Engineer: The target is a rhodanese-related sulfurtransferase from Rhodospirillales: MFGWFTNPAAEATLAAHVKLTAPRTIMQWIEDDSVVIVDVREENEWASAHIPGATLMPLSRFNPAAVPVDSSKRLVFHCQSGMRCGMAAAKMVEAGFDGEINRMEGGLMGWRMQGGKIATS

The starting design is an 89-residue minibinder: QKEPKSPEEARELIAEIAKEASPELAEFLAELSADDKLLARLNPGLGPILRAQQIDDKAAAQEGKKDPALYRRELQIAFKAFEDFLKNQ

In silico complex, binder last:
């Protein structure tokens, strides 16, 4: 069992703001023009395949203040499988972002398995 | 196209990925490898999904050196979500 030390207050705060969200829900938000999608992978990954309209903001140099937040739209972070986007979401919450953050369940692979559109550079 | 066609082939793929995995991912993969019912439900996409996990883990572990507690917390969340995703395929 992975019962390592945790910070309960930080976990509660993160859980209050960050949701795991299915790719099909995010596809609907794209159709409604109601979402900002941030891809936190690296430039070479993005160039080979990315979600059309997503903004690339690599986790390795991630700046929460630069995220193009639009209070009228949902905010989505995604990565390749769903791990890196959680770290980016946590950085947003630590920086004081008080809105809802959606992390894409299964990342780009989950997106592709559900028939999501793909672009290349 | 290296898709596993049986639980045994899936365990072999998991073992290969575990060789280069962080200790945390390797432990998750060991738990996955021991779950006979989940492995029996494998679909044709498991290989690409596991490769995607490997890529994410490598990048996330590098960032996690700066904040190991955050890395471990997010890794647990991601693994649970991945496990649930597989169960719902």
């Amino acid at each position: 069992m992975f019962g390592w030390f945790t910070n309960p207050a930080a976990e509660a705060t993160l859980a209050a703001h960050v949701k795991l969200t299915a790719p099909r829900t995010i596809m609907q938000w794209i159709e409604d023009d109601s979402v900002v999608i941030v891809d936190v992978r690296e430039e070479n990954e993005w160039a080979s395949a990315h979600i059309p309209g997503a903004t690339l903001m690599p986790l390795s140099r991630f700046n929460p203040a630069a995220v193009p937040v639009d209070s009228s739209k949902r905010l989505v972070f995604h990565c390749q499988s769903g791990m890196r986007c959680g770290m980016a979401a946590a950085k947003m919450v630590e920086a004081g972002f008080d809105g809802e953050i959606n992390r894409m369940e299964g990342g780009l692979m989950g997106w592709r398995m559900q028939g999501g559109k793909i672009a290349t550079s | 196209q290296k898709e596993p066609k049986s639980p045994e082939e899936a365990r072999e793929l998991i073992a290969e990925i575990a060789k280069e995995a962080s200790p945390e991912l390797a432990e998750f993969l060991a738990e996955l490898s021991a779950d006979d019912k989940l492995l029996a439900r494998l679909n044709p996409g498991l290989g690409p999904i596991l490769r995607a996990q490997q890529i994410d883990d490598k990048a996330a572990a590098q960032e996690g050196k700066k904040d190991p507690a955050l890395y471990r917390r997010e890794l647990q969340i991601a693994f649970k979500a991945f496990e649930d995703f597989l169960k719902n395929q």

Where do they meet?

Analyst: Binder helices 4 and 5 cover the target's C79–G82 loop and the helix that follows it. Binder D56 hydrogen-bonds to the target backbone from Q80 to M83 and forms a salt bridge with R84, while binder E74 pairs with target R103. All structures and binding effects here are computed, not measured.

Engineer: Binder I55, on helix 4, grazes target E45 and R84. What does I55K do?

Analyst: Predicted binding is far weaker, and the mutant has no reliable placement on the target. Lysine may repel R84 and disturb its pairing with binder D56.

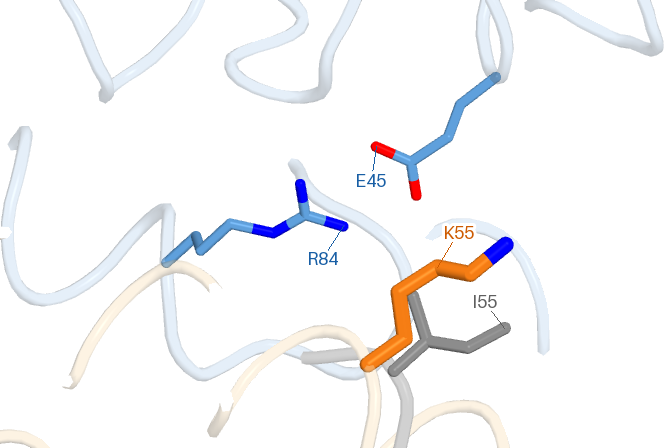
I55K beside target E45 and R84, with the old side chain gray, the new one orange and target residues blue. In every panel, a dashed line is a polar contact in that particular model; the text goes by what most predictions agree on, which may be fewer bonds.

Engineer: P48, also on helix 4, just brushes target M109. What about P48A?

Analyst: The predicted effect is positive, and this mutant becomes the incumbent, the design that further substitutions build on. Alanine touches M109 just as lightly, so the gain may come from the backbone, since alanine suits a helix better than proline.

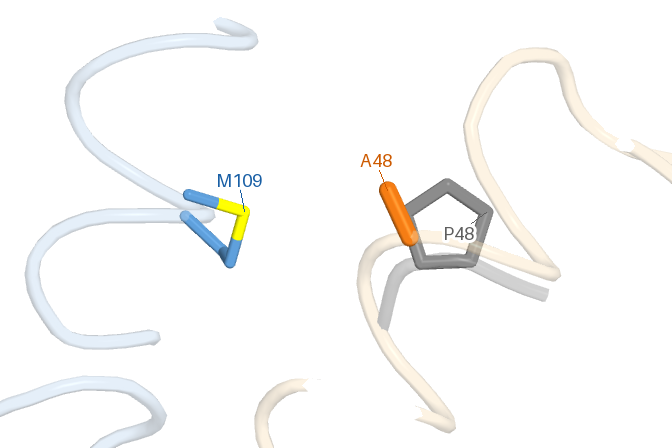
P48A with target M109.

Engineer: And P7K, on helix 1, where the proline has no steady target contact?

Analyst: Computed binding is essentially unchanged, so P7 stays. Lysine makes no lasting contact either, as expected away from the interface.

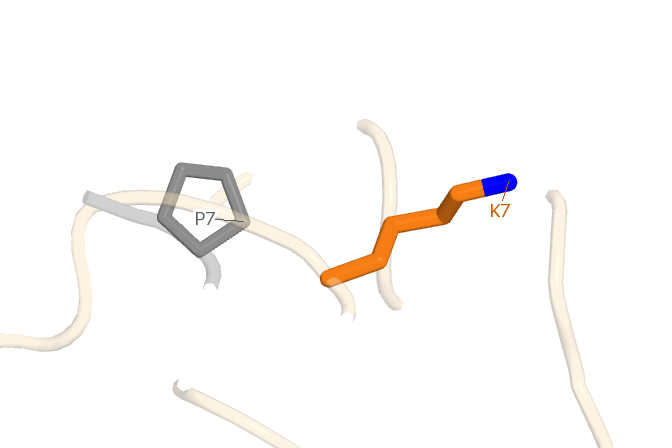
P7K, with no target residue near enough to draw.

Engineer: Binder loop residue D67 lies near target E94, another negative charge. How does D67N fare?

Analyst: It is expected to help, and it joins P48A in the incumbent. Asparagine only skims target F2. It probably relieves the repulsion while keeping aspartate's size and shape.

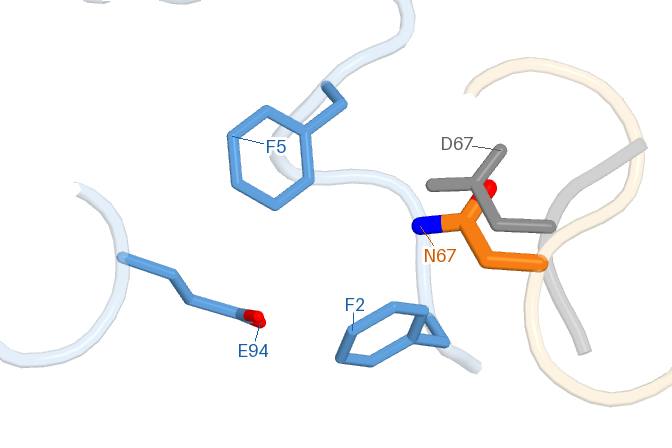
D67N with target F2, F5 and E94.

Engineer: A78, on helix 5, rests against target M83. What happens with A78Q?

Analyst: Computed binding goes down. Glutamine contacts target G82 and hydrogen-bonds to the S81 backbone, but the backbone hydrogen bond between binder E74 and target R103 disappears. Fitting in the long side chain may unsettle the contacts around it.

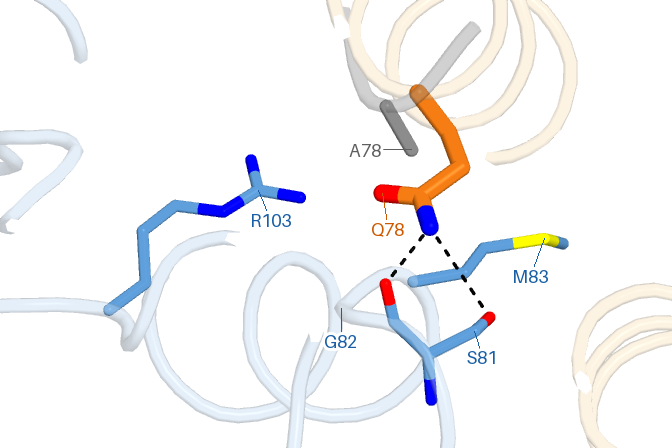
A78Q with target S81, G82, M83 and R103.

Engineer: Y71, on the same helix, lies against target M87. What about Y71M?

Analyst: That is expected to hurt. Methionine contacts target M83 instead, and binder Q53 loses its own contact with M83. The broad aromatic ring may cover M87 better than a flexible chain can.

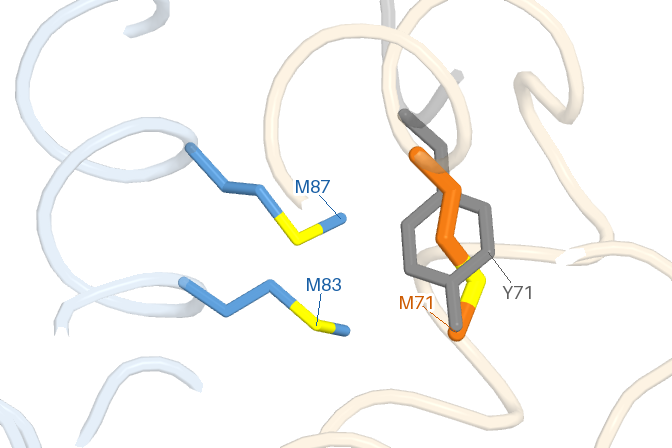
Y71M with target M83 and M87.

Engineer: E74, on helix 5, touches target G86 and M87 and has both a salt bridge and a backbone hydrogen bond with R103. What does E74D do?

Analyst: The predicted effect is strongly negative, and no dependable bound arrangement emerges. The charge is the same, so the shorter side chain may hold it in an unfavorable spot.

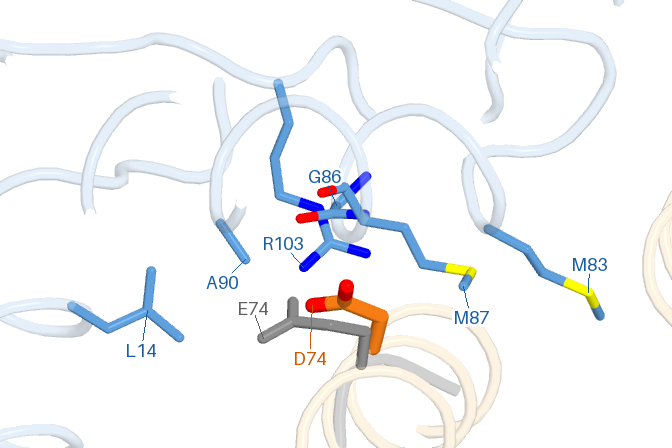
E74D laid onto the earlier design's pose, with target G86, M87 and R103.

Engineer: A52, on helix 4, sits against target M109. How about A52M?

Analyst: Computed binding drops sharply. Methionine meets target Q80, binder I55 loses its contact there, and the binder shifts on the target. The space seems too tight for a long side chain.

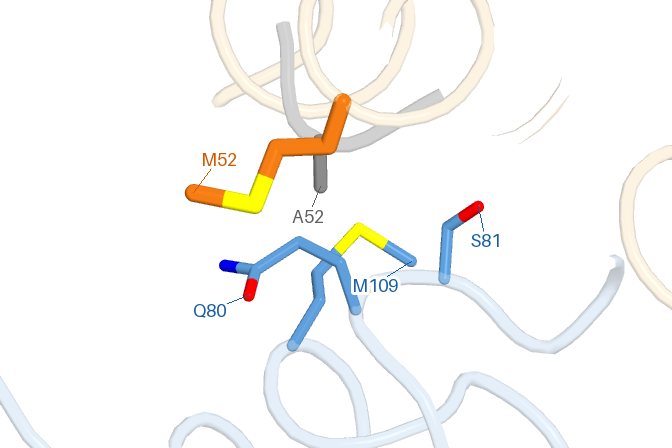
A52M with target Q80, S81 and M109.

Engineer: Back in the binder loop, N67 lightly touches target F2. What about N67W?

Analyst: Predicted binding is much weaker. Tryptophan lies against target E94, the binder moves, and its D56 loses the hydrogen bond to the target's Q80 backbone. New contacts form elsewhere, but the bulky ring apparently pulls the interface out of register.

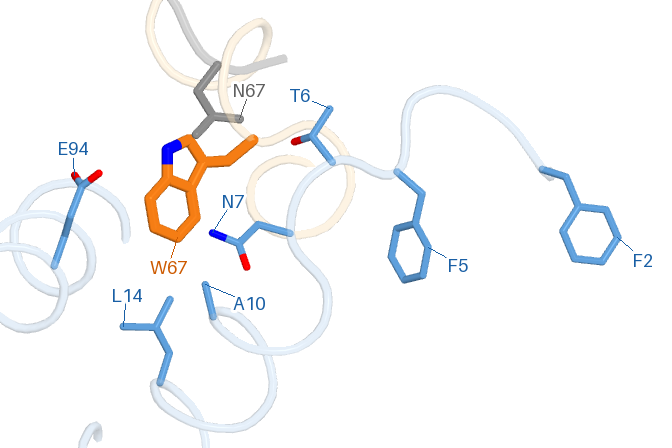
N67W with target F2, F5, L14 and E94.

Engineer: Q54, on helix 4, has no consistent partner on the target. What does Q54F give?

Analyst: A negative predicted effect. Phenylalanine reaches target S81, but binder I49 leaves target M113 and binder Q53 leaves target M83. A ring against a small polar residue probably offers little in return.

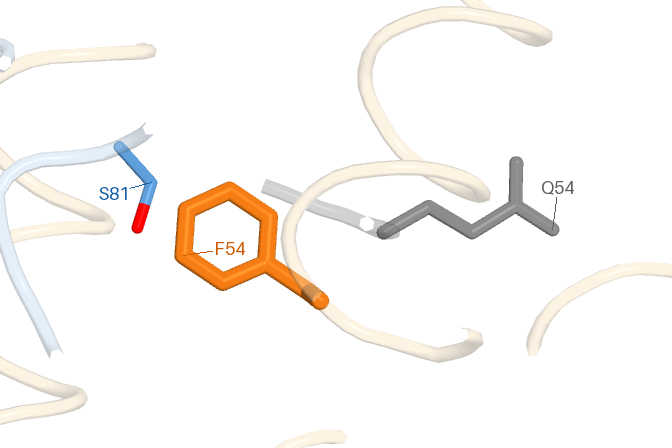
Q54F with target S81.

Engineer: What if E74, with its links to target G86, M87 and R103, undergoes the substitution E74T?

Analyst: Predicted binding stays about level, and the incumbent keeps E74. Threonine retains the G86 contact and the backbone hydrogen bond with R103, while binder L70 takes up M87. The salt bridge is gone, which suggests it is dispensable.

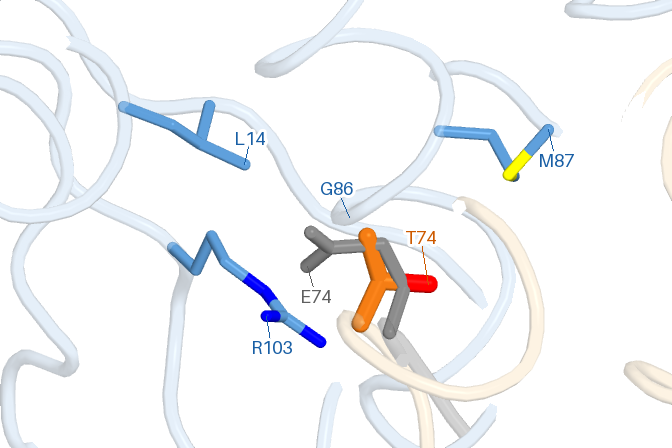
E74T with target L14, G86, M87 and R103.

Engineer: E63, on helix 4, contacts target L59 and M87 and forms a salt bridge with K91. And E63F?

Analyst: It is expected to hurt badly. Phenylalanine still touches L59 and M87 but cannot pair with K91, and binder L70 comes off target A90. Both the lost charge and the added bulk may contribute.

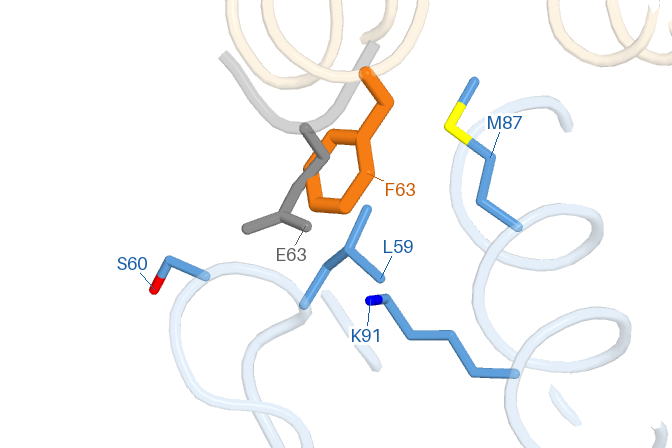
E63F with target L59, M87 and K91.

Engineer: Returning to A52, which rests on target M109, how does A52L fare?

Analyst: Computed binding falls steeply. Leucine keeps M109 and adds target Q80, but binder I55 loses its contact with Q80, and binder D56 its bond to that residue's backbone. As with methionine, crowding is the likely cause.

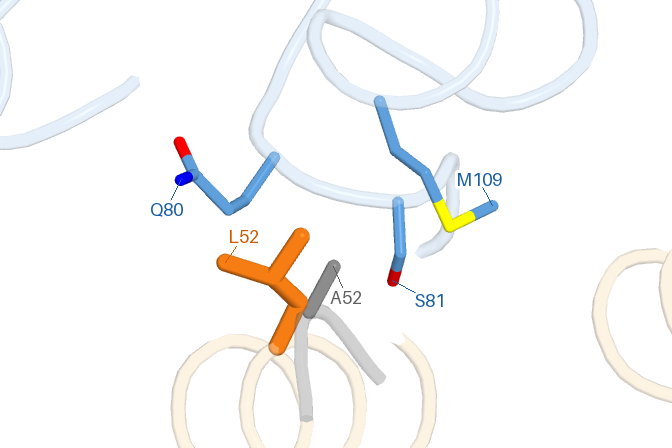
A52L with target Q80, S81 and M109.

Engineer: And A78D, replacing the alanine that touches target M83?

Analyst: The predicted effect is about neutral, so A78 remains. Aspartate keeps M83, touches target G82 and hydrogen-bonds to S81. It may fit more easily than the longer glutamine, with the new bond offset by the cost of partly burying a charge.

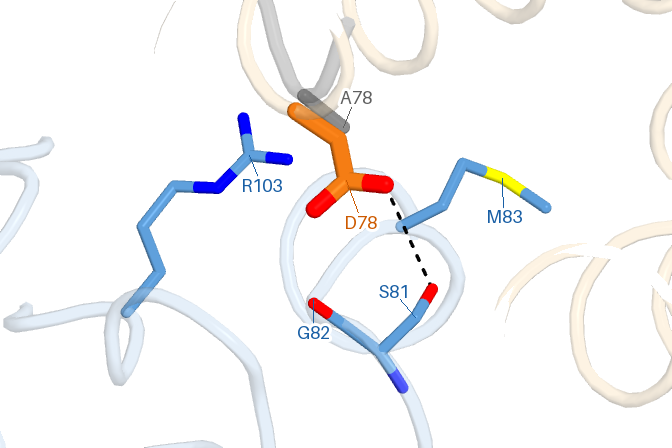
A78D with target S81, G82, M83 and R103.

Engineer: What about N67S, at the binder loop position that grazes target F2?

Analyst: Predicted binding is far weaker, with no trustworthy docked position. Serine is neutral too, so removing the charge cannot be all that matters here. Asparagine may support the loop's shape, but the contacts don't explain a loss this large.

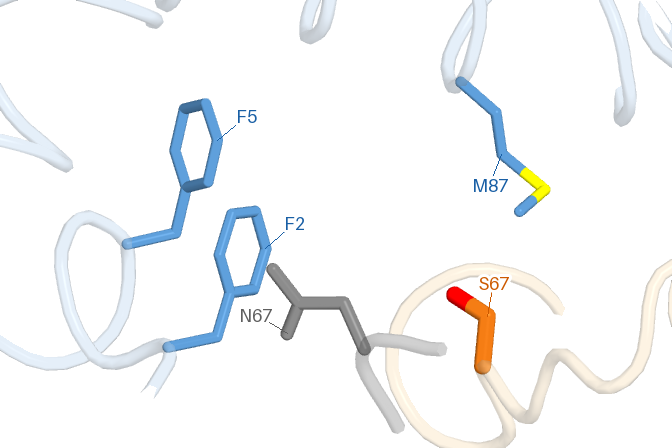
N67S laid onto the earlier design's pose, with target F2, F5 and M87.

Engineer: Q53, on helix 4, lies against target S81 and M83. What does Q53H do?

Analyst: Computed binding goes up, and Q53H enters the incumbent. Histidine stays against S81 and hydrogen-bonds to it, while binder A52 also reaches S81, and binder A60 and Y71 settle onto target M83. The added bond and closer packing plausibly share the credit.

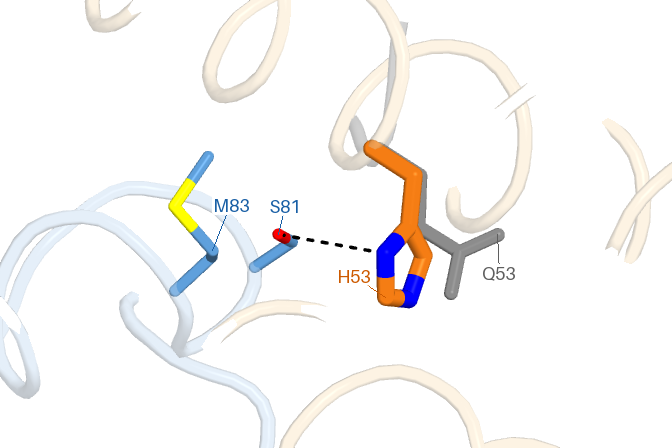
Q53H with target S81 and M83.

Engineer: In that incumbent, E74 still engages target G86, M87 and R103. How about E74I?

Analyst: The predicted effect is negative. Isoleucine gives up the salt bridge, keeps the other contacts and adds target M83, which binder A60 and Y71 now lose. Threonine manages without the salt bridge, so disturbed packing or the lack of any polar group is a likelier cause.

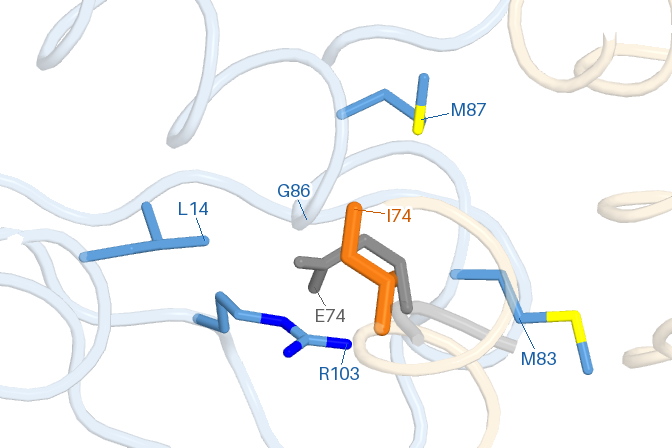
E74I with target M83, G86, M87 and R103.

Engineer: Which design comes out best overall?

Analyst: The one carrying P48A, Q53H and D67N, whose predicted binding is far stronger than the starting design's: QKEPKSPEEARELIAEIAKEASPELAEFLAELSADDKLLARLNPGLGAILRAHQIDDKAAAQEGKKNPALYRRELQIAFKAFEDFLKNQ

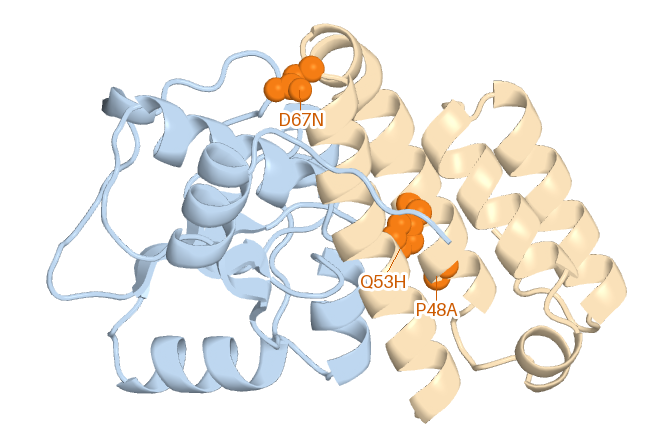
The whole final complex, with the target pale blue, the binder pale orange and side chains that differ from the start as orange spheres.

Engineer: So what does this target want from a binder?

Analyst: The predictions favor polar groups on helix 4 that meet the target's Q80–G82 loop. Binder D56 grips that backbone and pairs with target R84, though no substitution tests it, and binder H53 hydrogen-bonds to target S81. Around them, they favor alanine at binder positions 48 and 52 beside target M109, isoleucine over lysine at 55, and glutamate at 63 facing target K91.

On helix 5, they favor covering target M83 and M87, using the binder's aromatic Y71, nonpolar L75 and a short side chain at 78. Binder position 74 accepts glutamate or threonine near target R103, but disfavors isoleucine and especially aspartate. In the binder loop, asparagine is the preferred residue of those tried at 67.

The computed results argue against bulk at binder positions 52 and 67, serine at 67, glutamine at 78, and phenylalanine at 54 or 63. A larger side chain here often gains a contact of its own while costing others, so each substitution is best judged across the whole interface.